# Substitutions in a minibinder against a Tox-REase-5 domain-containing protein

A loop tyrosine, flanked by a partly hydrophobic helix and surrounded by arginines, marked the site studied on a Tox-REase-5 domain-containing protein from the Rhodococcus erythropolis group. All structures and binding outcomes described here were computed, and none was measured.

Target sequence: DITLLASERGQSQSVATGSFLSRRRQEIASMFDQNGNLTPNAAFQQLVTGVDPAFTYYLPAPFRPTGRISIDNWIRELNILQEVKGNYDMLFRPHVPDFMRDNIVDGMLEQAERQVRAIALAGSDAHLQWVFLQEQAAQIMEDAFDEVIGLENINIIVFGGE

Starting minibinder, 90 residues: MEIFRVGNNLIVVFRGDEDDIQSNAEALAELLDRARELGLPLEDARLIIVKFDEDGDVANVYIFYNDRPVPHRLTREEALEELERLLRRR

Modelled complex:
Amino acid sequence: DITLLASERGQSQSVATGSFLSRRRQEIASMFDQNGNLTPNAAFQQLVTGVDPAFTYYLPAPFRPTGRISIDNWIRELNILQEVKGNYDMLFRPHVPDFMRDNIVDGMLEQAERQVRAIALAGSDAHLQWVFLQEQAAQIMEDAFDEVIGLENINIIVFGGE
Amino acid sequence: MEIFRVGNNLIVVFRGDEDDIQSNAEALAELLDRARELGLPLEDARLIIVKFDEDGDVANVYIFYNDRPVPHRLTREEALEELERLLRRR
């Protein structure tokens, strides 16, 4: 029937600009607890995006060893690419050593830089949006992004999850 | 995630995409909680975090010293050499 042809055409159409594809098997496995339920972070991602968290939006990224980067969702109607950040209390809870907090912040900065770079290489006008569960984490990363050329235009919002 | 103790060092090994900041943050939280449970003073220990990419190659090594909080980013070859050097203290 038409389903196989549509799937192949959709896959072909997505290669140049990005596409929703299944995550790696190990990554999917980590999204479920031992009872087969989604972890809270995976559930939050699904709540924000409406997308099965086993799938992600891949963009070509020739500067990466894998050739691609992942962003959690693309809202086609608004041309918004969404990255979802769940529980990051390590960024603001008391008595976390500075080197641990800095490691997490640096990781996020590097992820954002890769995402911005991949969007630019795709020639896309998409807006990059980072959606946080936690207002304190969002504020920390907004401050951090404001200090880095090229990251200051990332739209940071707080989703009022639970 | 696997955690080793080699002398004064805690070596944390996990596999995942370096874009999986959530798993990294969770590993650090577990390390912090475990260190407190075991009475290990983090201020005196060097911390080594080794991340592997999907193919099992070392993607990043972060080496932390008490007097040098900035992580060192290494190539795969450099990371393996550093890991071997640290493990030889046994």

In the starting model, the binder's first helix lay against target Tyr88, Met90, Met100 and Ile104, while the acidic loop preceding it met target Arg64 and Arg114. Each trial made substitutions in the best binder so far, the incumbent, and was compared with it.

## Trial 1: phenylalanine 64 to tyrosine

Changing phenylalanine 64 to tyrosine appeared to have essentially no effect on predicted binding. Either ring, projecting from the binder's fourth strand, rested against target Phe99 and Asn103. The hydroxyl added a hydrogen bond to Asn103, which may only have repaid the cost of shedding water. Phenylalanine was kept.

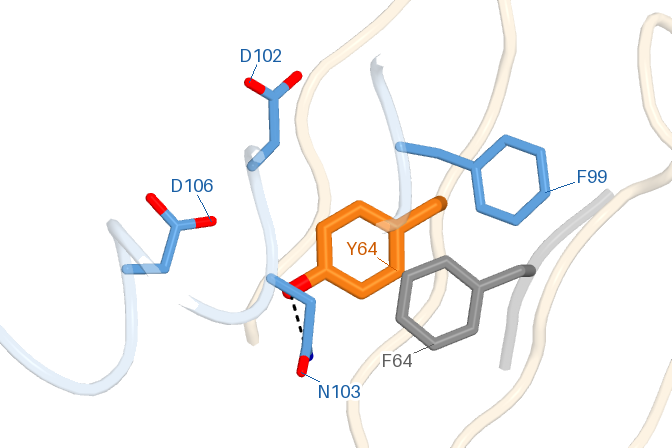
Phenylalanine 64 to tyrosine near target Phe99 and Asn103, with the old side chain gray, the new one orange and target residues blue. Here and below, any dashes link polar atoms that lie close in one sampled model; a bond that most other predictions lack is treated as absent in the text.

## Trial 2: alanine 25 to glutamate, aspartate 33 to serine, tyrosine 62 to aspartate

Alanine 25 to glutamate, aspartate 33 to serine and tyrosine 62 to aspartate together signalled a large predicted affinity loss and were discarded. The variant could not be placed reliably. In the incumbent's first helix, Ala25 had fitted against target Tyr88 and Ile104, and Asp33 had paired with target Arg93. Binder Tyr62, on the fourth strand, had grazed target Asn103 and Glu110. A carboxylate in the alanine's nonpolar niche was one plausible cause.

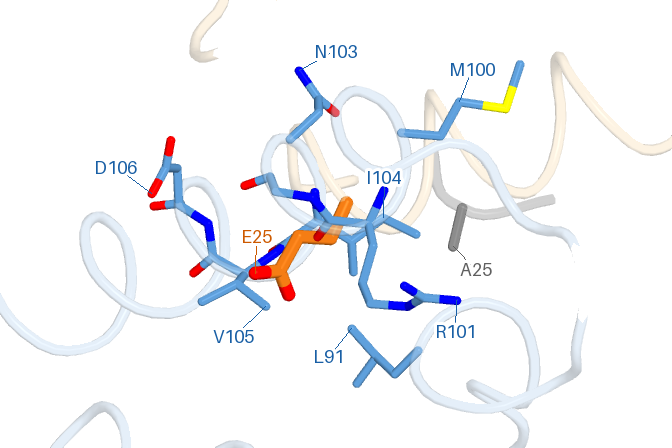
Alanine 25 to glutamate, overlaid on the earlier pose, near target Met100, Asn103 and Ile104.

## Trial 3: arginine 89 to glutamate

Predicted binding after changing arginine 89 to glutamate was greatly improved, and the variant became the incumbent. Neither side chain at this loop position near the binder's C terminus touched the target consistently, so contacts did not explain the gain. A more negative binder might have suited the arginine-rich site.

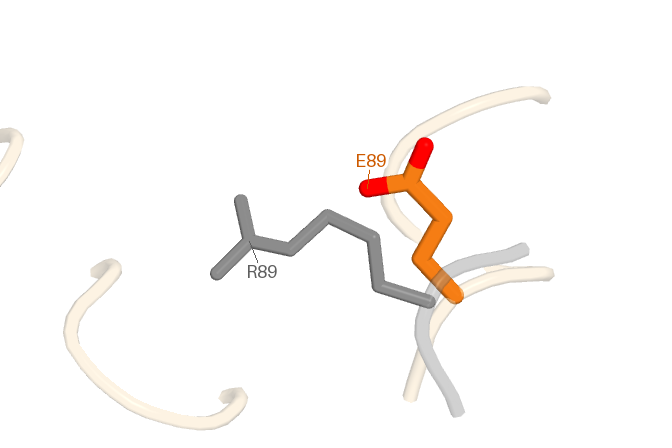
Arginine 89 to glutamate, with the old binder overlaid on the new pose and no target residue near enough to draw.

## Trial 4: aspartate 19 to asparagine, isoleucine 21 to methionine, aspartate 55 to glutamine

Aspartate 19 to asparagine, isoleucine 21 to methionine and aspartate 55 to glutamine, when placed in the incumbent, shifted predicted binding sharply for the worse and were dropped. No dependable complex emerged. Binder Asp19 had formed a salt bridge with target Arg114 and a backbone hydrogen bond to Gln111, while binder Asp55, in another loop, had paired with target Arg24. Neutral amides could not preserve those charge pairs. Flexible methionine may also have fitted less well than the helix's Ile21 against target Tyr88, Gly107 and Met108.

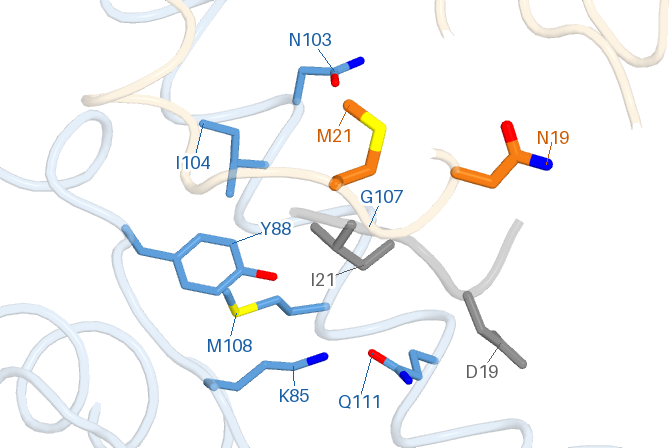
Isoleucine 21 to methionine and aspartate 19 to asparagine, overlaid on the earlier pose, near target Tyr88, Met108 and Gln111.

## Trial 5: aspartate 19 to leucine, arginine 36 to glutamine, aspartate 67 to methionine

Changing aspartate 19 to leucine, arginine 36 to glutamine and aspartate 67 to methionine appeared to impair predicted binding severely, and the incumbent stood. The variant's position was uncertain. Leucine could not replace the charge that Asp19 offered target Arg114. Binder Arg36, in the first helix, had hydrogen-bonded to the backbone of target His95, despite lying near the like-charged Arg93. Binder Asp67, in a loop, had only brushed target Phe99.

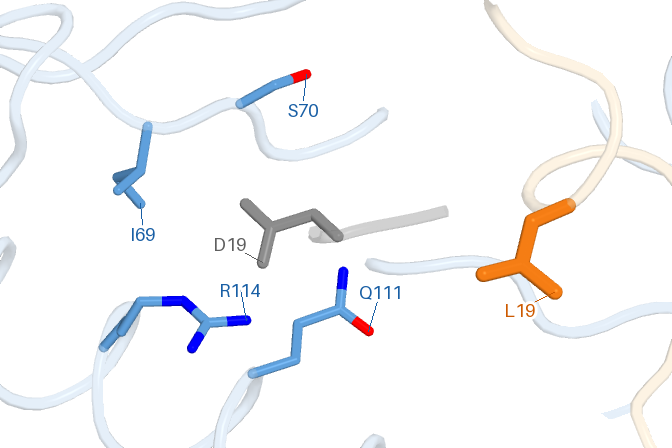
Aspartate 19 to leucine, overlaid on the earlier pose, near target Gln111 and Arg114.

## Trial 6: glutamine 22 to glutamate, alanine 29 to aspartate, proline 69 to leucine

Glutamine 22 to glutamate, alanine 29 to aspartate and proline 69 to leucine signalled a predicted affinity gain and were carried forward. In the first helix, Asp29 preserved the alanine's contact with target Met90 and added a salt bridge to Arg93. On the fifth strand, Leu69 reached target Phe99 and Asn103, where proline had made no lasting contact. Binder Glu22 gained a hydrogen bond to target Asn41 but lost the bond to the Asn87 backbone and its side-chain contacts with Tyr88. The new charge pair and hydrophobic contact were plausible contributors, although neither was tested alone.

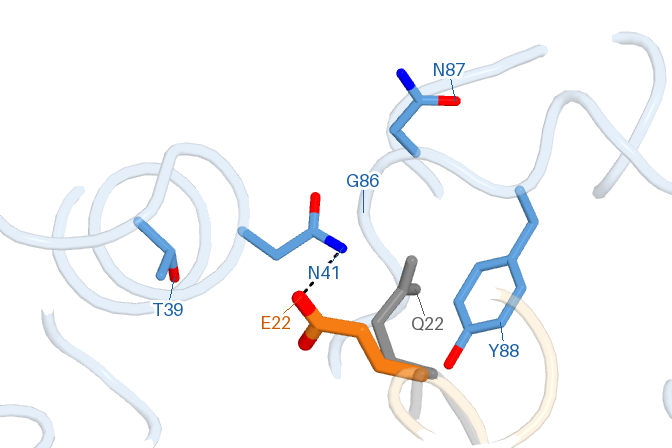
Glutamine 22 to glutamate near target Asn41, Asn87 and Tyr88.

## Trial 7: tyrosine 62 to valine

Predicted binding after changing tyrosine 62 to valine was greatly reduced, so tyrosine stayed. Its ring had only skimmed target Asn103, and valine made no persistent contact. Elsewhere, binder Leu69 lost target Phe99, binder Arg36 approached target Arg93, and binder Asn24 and Leu31 gained contacts with target Asn103 and Met100, respectively. These shifts suggested that the large ring helped position its neighbours, consistent with the result of trial 2.

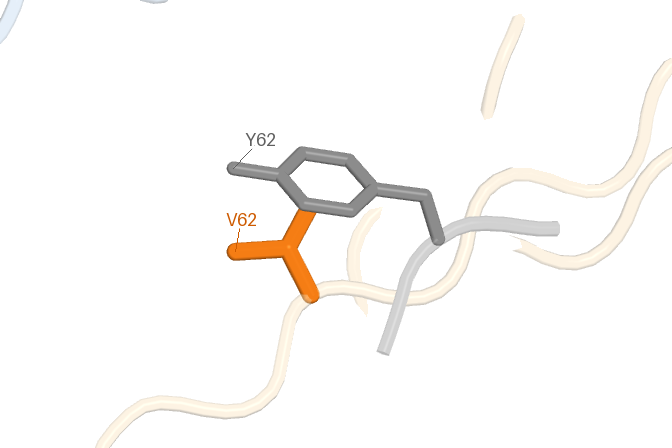
Tyrosine 62 to valine, with the old binder overlaid on the new pose and no target residue within drawing range.

## Trial 8: aspartate 19 to serine, aspartate 29 to tryptophan, glutamate 54 to asparagine

Introducing aspartate 19 to serine, aspartate 29 to tryptophan and glutamate 54 to asparagine moved predicted binding steeply downward, and none was retained. The variant found no convincing placement. The first two substitutions removed the partners of target Arg114 and Arg93, and tryptophan may have been too bulky beside target Met90. The third neutralised a binder loop residue that had lain against target Arg24 and Glu27.

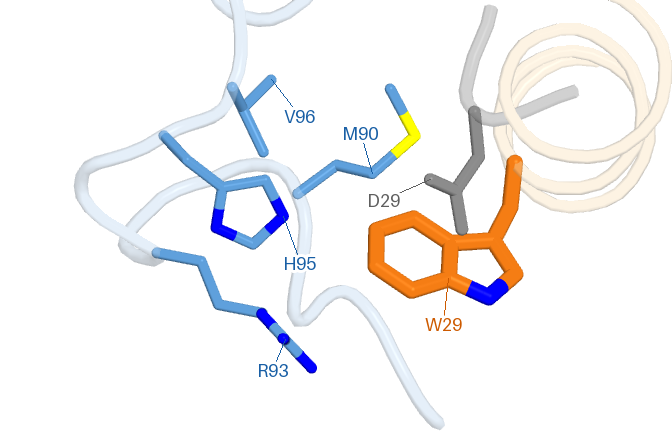
Aspartate 29 to tryptophan near target Met90, Arg93, His95 and Val96.

## Trial 9: aspartate 17 to asparagine

Changing aspartate 17 to asparagine appeared to weaken predicted binding drastically, and it was rejected. The binding geometry became uncertain. Contacts did not account for this, since binder Asp17 had sat near target Glu27, where removing a like charge might have helped. The aspartate, which had paired with target Arg64 in the starting model, may have supported the acidic loop's overall charge or shape.

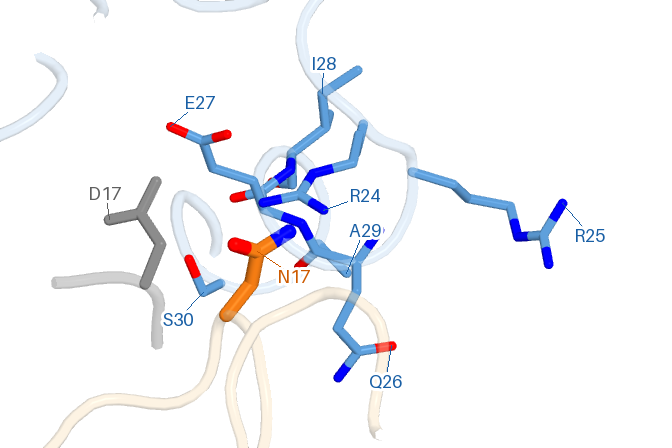
Aspartate 17 to asparagine, overlaid on the earlier pose, near target Arg24, Arg25 and Glu27.

## Trial 10: glutamate 22 to glutamine, valine 50 to phenylalanine, aspartate 67 to glutamine

Glutamate 22 to glutamine, valine 50 to phenylalanine and aspartate 67 to glutamine pointed to a predicted affinity gain, giving a new incumbent. The restored Gln22 again lay against target Tyr88 and hydrogen-bonded to it and to the Asn87 backbone. Its amide could donate hydrogen bonds, which a carboxylate could not. Binder position 50, on the third strand, remained out of steady contact, and position 67 still only brushed target Phe99. Glutamine 22 offered the most visible explanation, but its effect was not isolated.

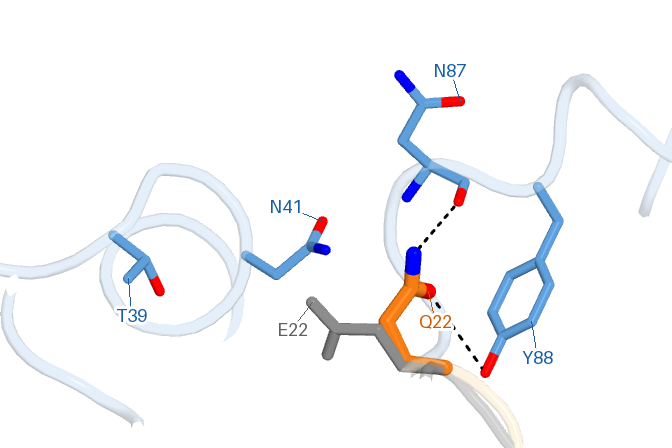
Glutamate 22 to glutamine near target Asn41, Asn87 and Tyr88.

## Trial 11: alanine 25 to aspartate

Predicted binding after changing alanine 25 to aspartate fell markedly, and alanine was kept. No trustworthy arrangement of the complex remained. The methyl group had nestled against target Tyr88 and Ile104, where a larger, charged group would probably be crowded and deprived of water. The same reasoning fitted the glutamate of trial 2.

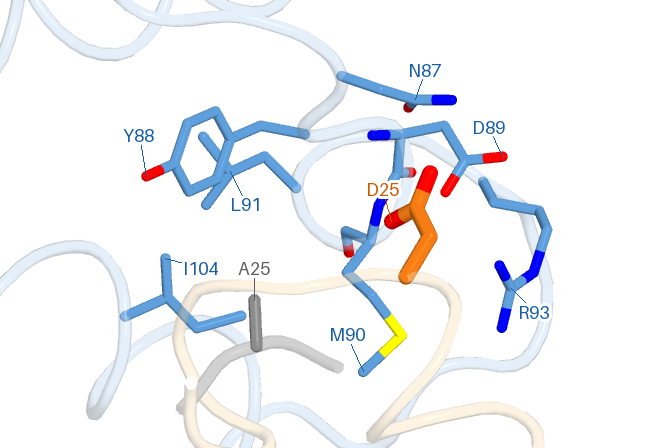
Alanine 25 to aspartate, overlaid on the earlier pose, near target Tyr88, Met90 and Ile104.

## Trial 12: isoleucine 21 to histidine, glutamate 54 to arginine, arginine 68 to glutamate

Isoleucine 21 to histidine, glutamate 54 to arginine and arginine 68 to glutamate, once in the incumbent, shifted predicted binding very unfavorably and were set aside. The variant lacked a well-defined position. Binder Glu54 and Arg68 had been peripheral, grazing target Gln26 and Phe99, respectively. Binder Ile21 had filled the surface formed by target Tyr88, Gly107 and Met108, making the flat, polar histidine a likely, though unproven, cause.

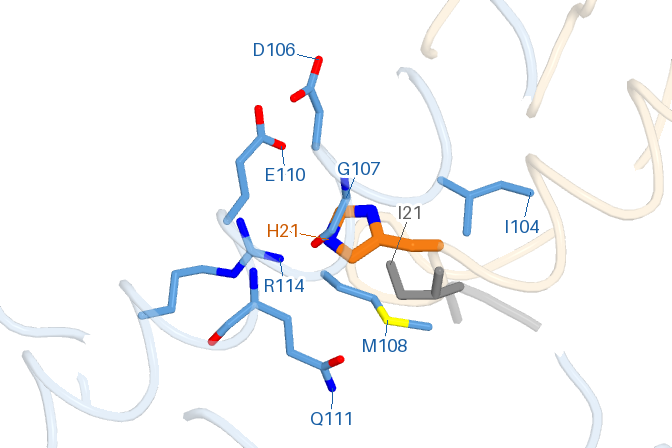
Isoleucine 21 to histidine, overlaid on the earlier pose, near target Ile104, Gly107 and Met108.

## Trial 13: aspartate 19 to phenylalanine, glutamine 22 to histidine, glutamate 54 to lysine

Changing aspartate 19 to phenylalanine, glutamine 22 to histidine and glutamate 54 to lysine appeared to harm predicted binding greatly, leaving the incumbent in place. The complex was not modelled with confidence. Phenylalanine removed the charge facing target Arg114, and histidine may have missed the glutamine's hydrogen bonds to target Asn87 and Tyr88. Lysine put a positive charge near target Gln26, on an arginine-bearing stretch.

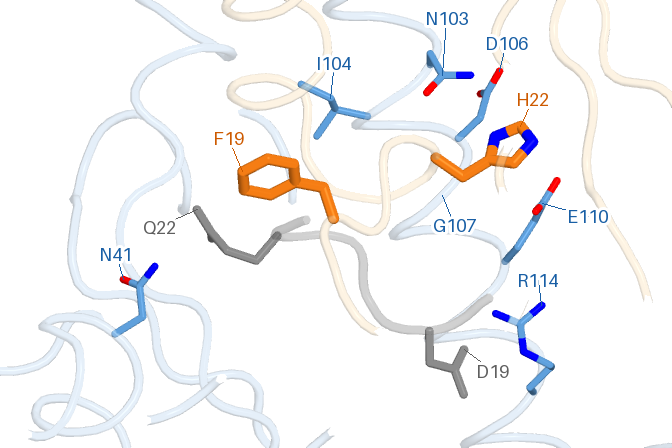
Glutamine 22 to histidine and aspartate 19 to phenylalanine, overlaid on the earlier pose, near target Asn41, Gly107 and Arg114.

## Trial 14: aspartate 55 to glutamate

Aspartate 55 to glutamate signalled a predicted affinity gain and was adopted. The salt bridge to target Arg24 persisted, and the longer side chain also lay against that arginine. Elsewhere, binder Asp19 gained a salt bridge to target Arg64, and contact with target Ile104 passed from binder Leu28 to Ile21. The extra methylene may have let the binder settle more closely while keeping its charge pair.

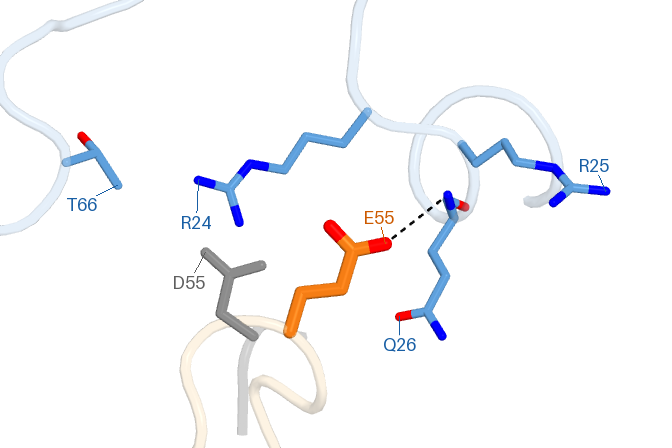
Aspartate 55 to glutamate near target Arg24, Arg25 and Gln26.

## Trial 15: asparagine 24 to glutamate, leucine 42 to isoleucine, leucine 47 to isoleucine

Predicted binding after changing asparagine 24 to glutamate, leucine 42 to isoleucine and leucine 47 to isoleucine was reduced, and the set was not kept. Binder position 24, in the first helix, still hydrogen-bonded to target Asn103. Positions 42 and 47, in a loop and the third strand, still touched target Phe99. Binder Leu28 exchanged target Asn103 for Met90, but such similar contacts gave no clear explanation for the loss.

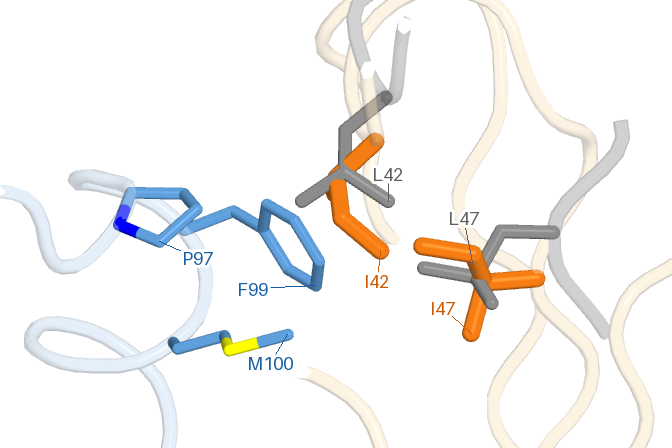
Leucine 42 to isoleucine and leucine 47 to isoleucine near target Pro97, Phe99 and Met100.

## Trial 16: aspartate 19 to proline, leucine 47 to glutamate, glutamate 54 to glutamine

Placing aspartate 19 to proline, leucine 47 to glutamate and glutamate 54 to glutamine in the incumbent lowered predicted binding sharply, and all were discarded. The variant had no reliable docking position. Proline removed the carboxylate shared by target Arg64 and Arg114, and glutamate put a charge where leucine had met target Phe99. Either could have mattered more than the peripheral contact of binder Glu54 with target Gln26.

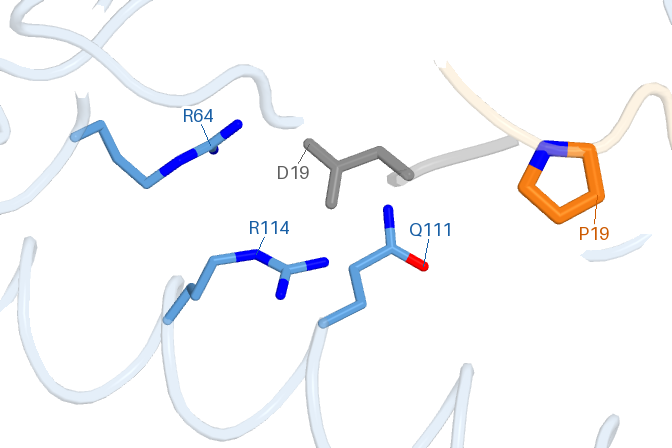
Aspartate 19 to proline, overlaid on the earlier pose, near target Arg64, Gln111 and Arg114.

## The final design and the target's preferences

The best design came from trial 14, with a confidently modelled interface and far better predicted binding than the start. It carried alanine 29 to aspartate, valine 50 to phenylalanine, aspartate 55 to glutamate, aspartate 67 to glutamine, proline 69 to leucine and arginine 89 to glutamate.

Final sequence: MEIFRVGNNLIVVFRGDEDDIQSNAEALDELLDRARELGLPLEDARLIIFKFDEEGDVANVYIFYNQRLVPHRLTREEALEELERLLRER

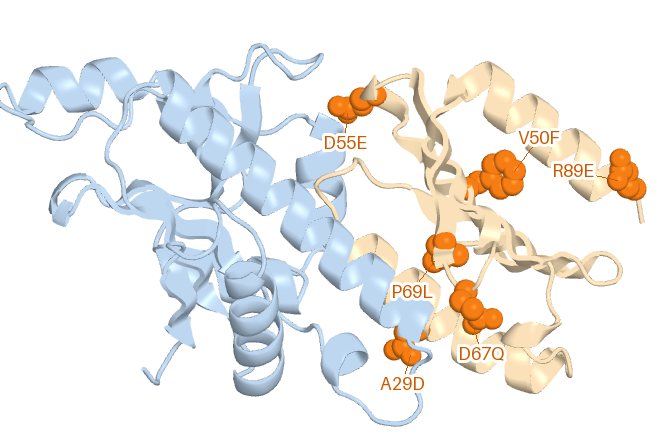
The final complex, with the target pale blue, the binder pale orange and side chains that differ from the start shown as orange spheres.

The predictions favored a hydrophobic centre with an acidic rim. On the binder's helix, Ile21 and the small Ala25 fitted against target Tyr88 and Ile104, and Leu28, Leu31 and Leu32 covered target Met100. Binder Gln22 and Asn24 supplied amide hydrogen bonds to target Asn41, Asn87 and Asn103. Nonpolar binder residues Leu42, Leu47, Phe64 and Leu69 surrounded target Phe99. At the rim, binder Glu18 and Asp19 met target Arg64 and Arg114, Asp29 met Arg93, and Glu55 met Arg24.

Single substitutions also favored keeping binder Asp17 and Tyr62 and placing glutamate at 89, despite their lack of substantial attractive contacts. The predictions argued against a carboxylate at binder position 25 and, less directly, against replacing Asp19 or Ile21, since every variant that did so fared much worse but also carried other substitutions.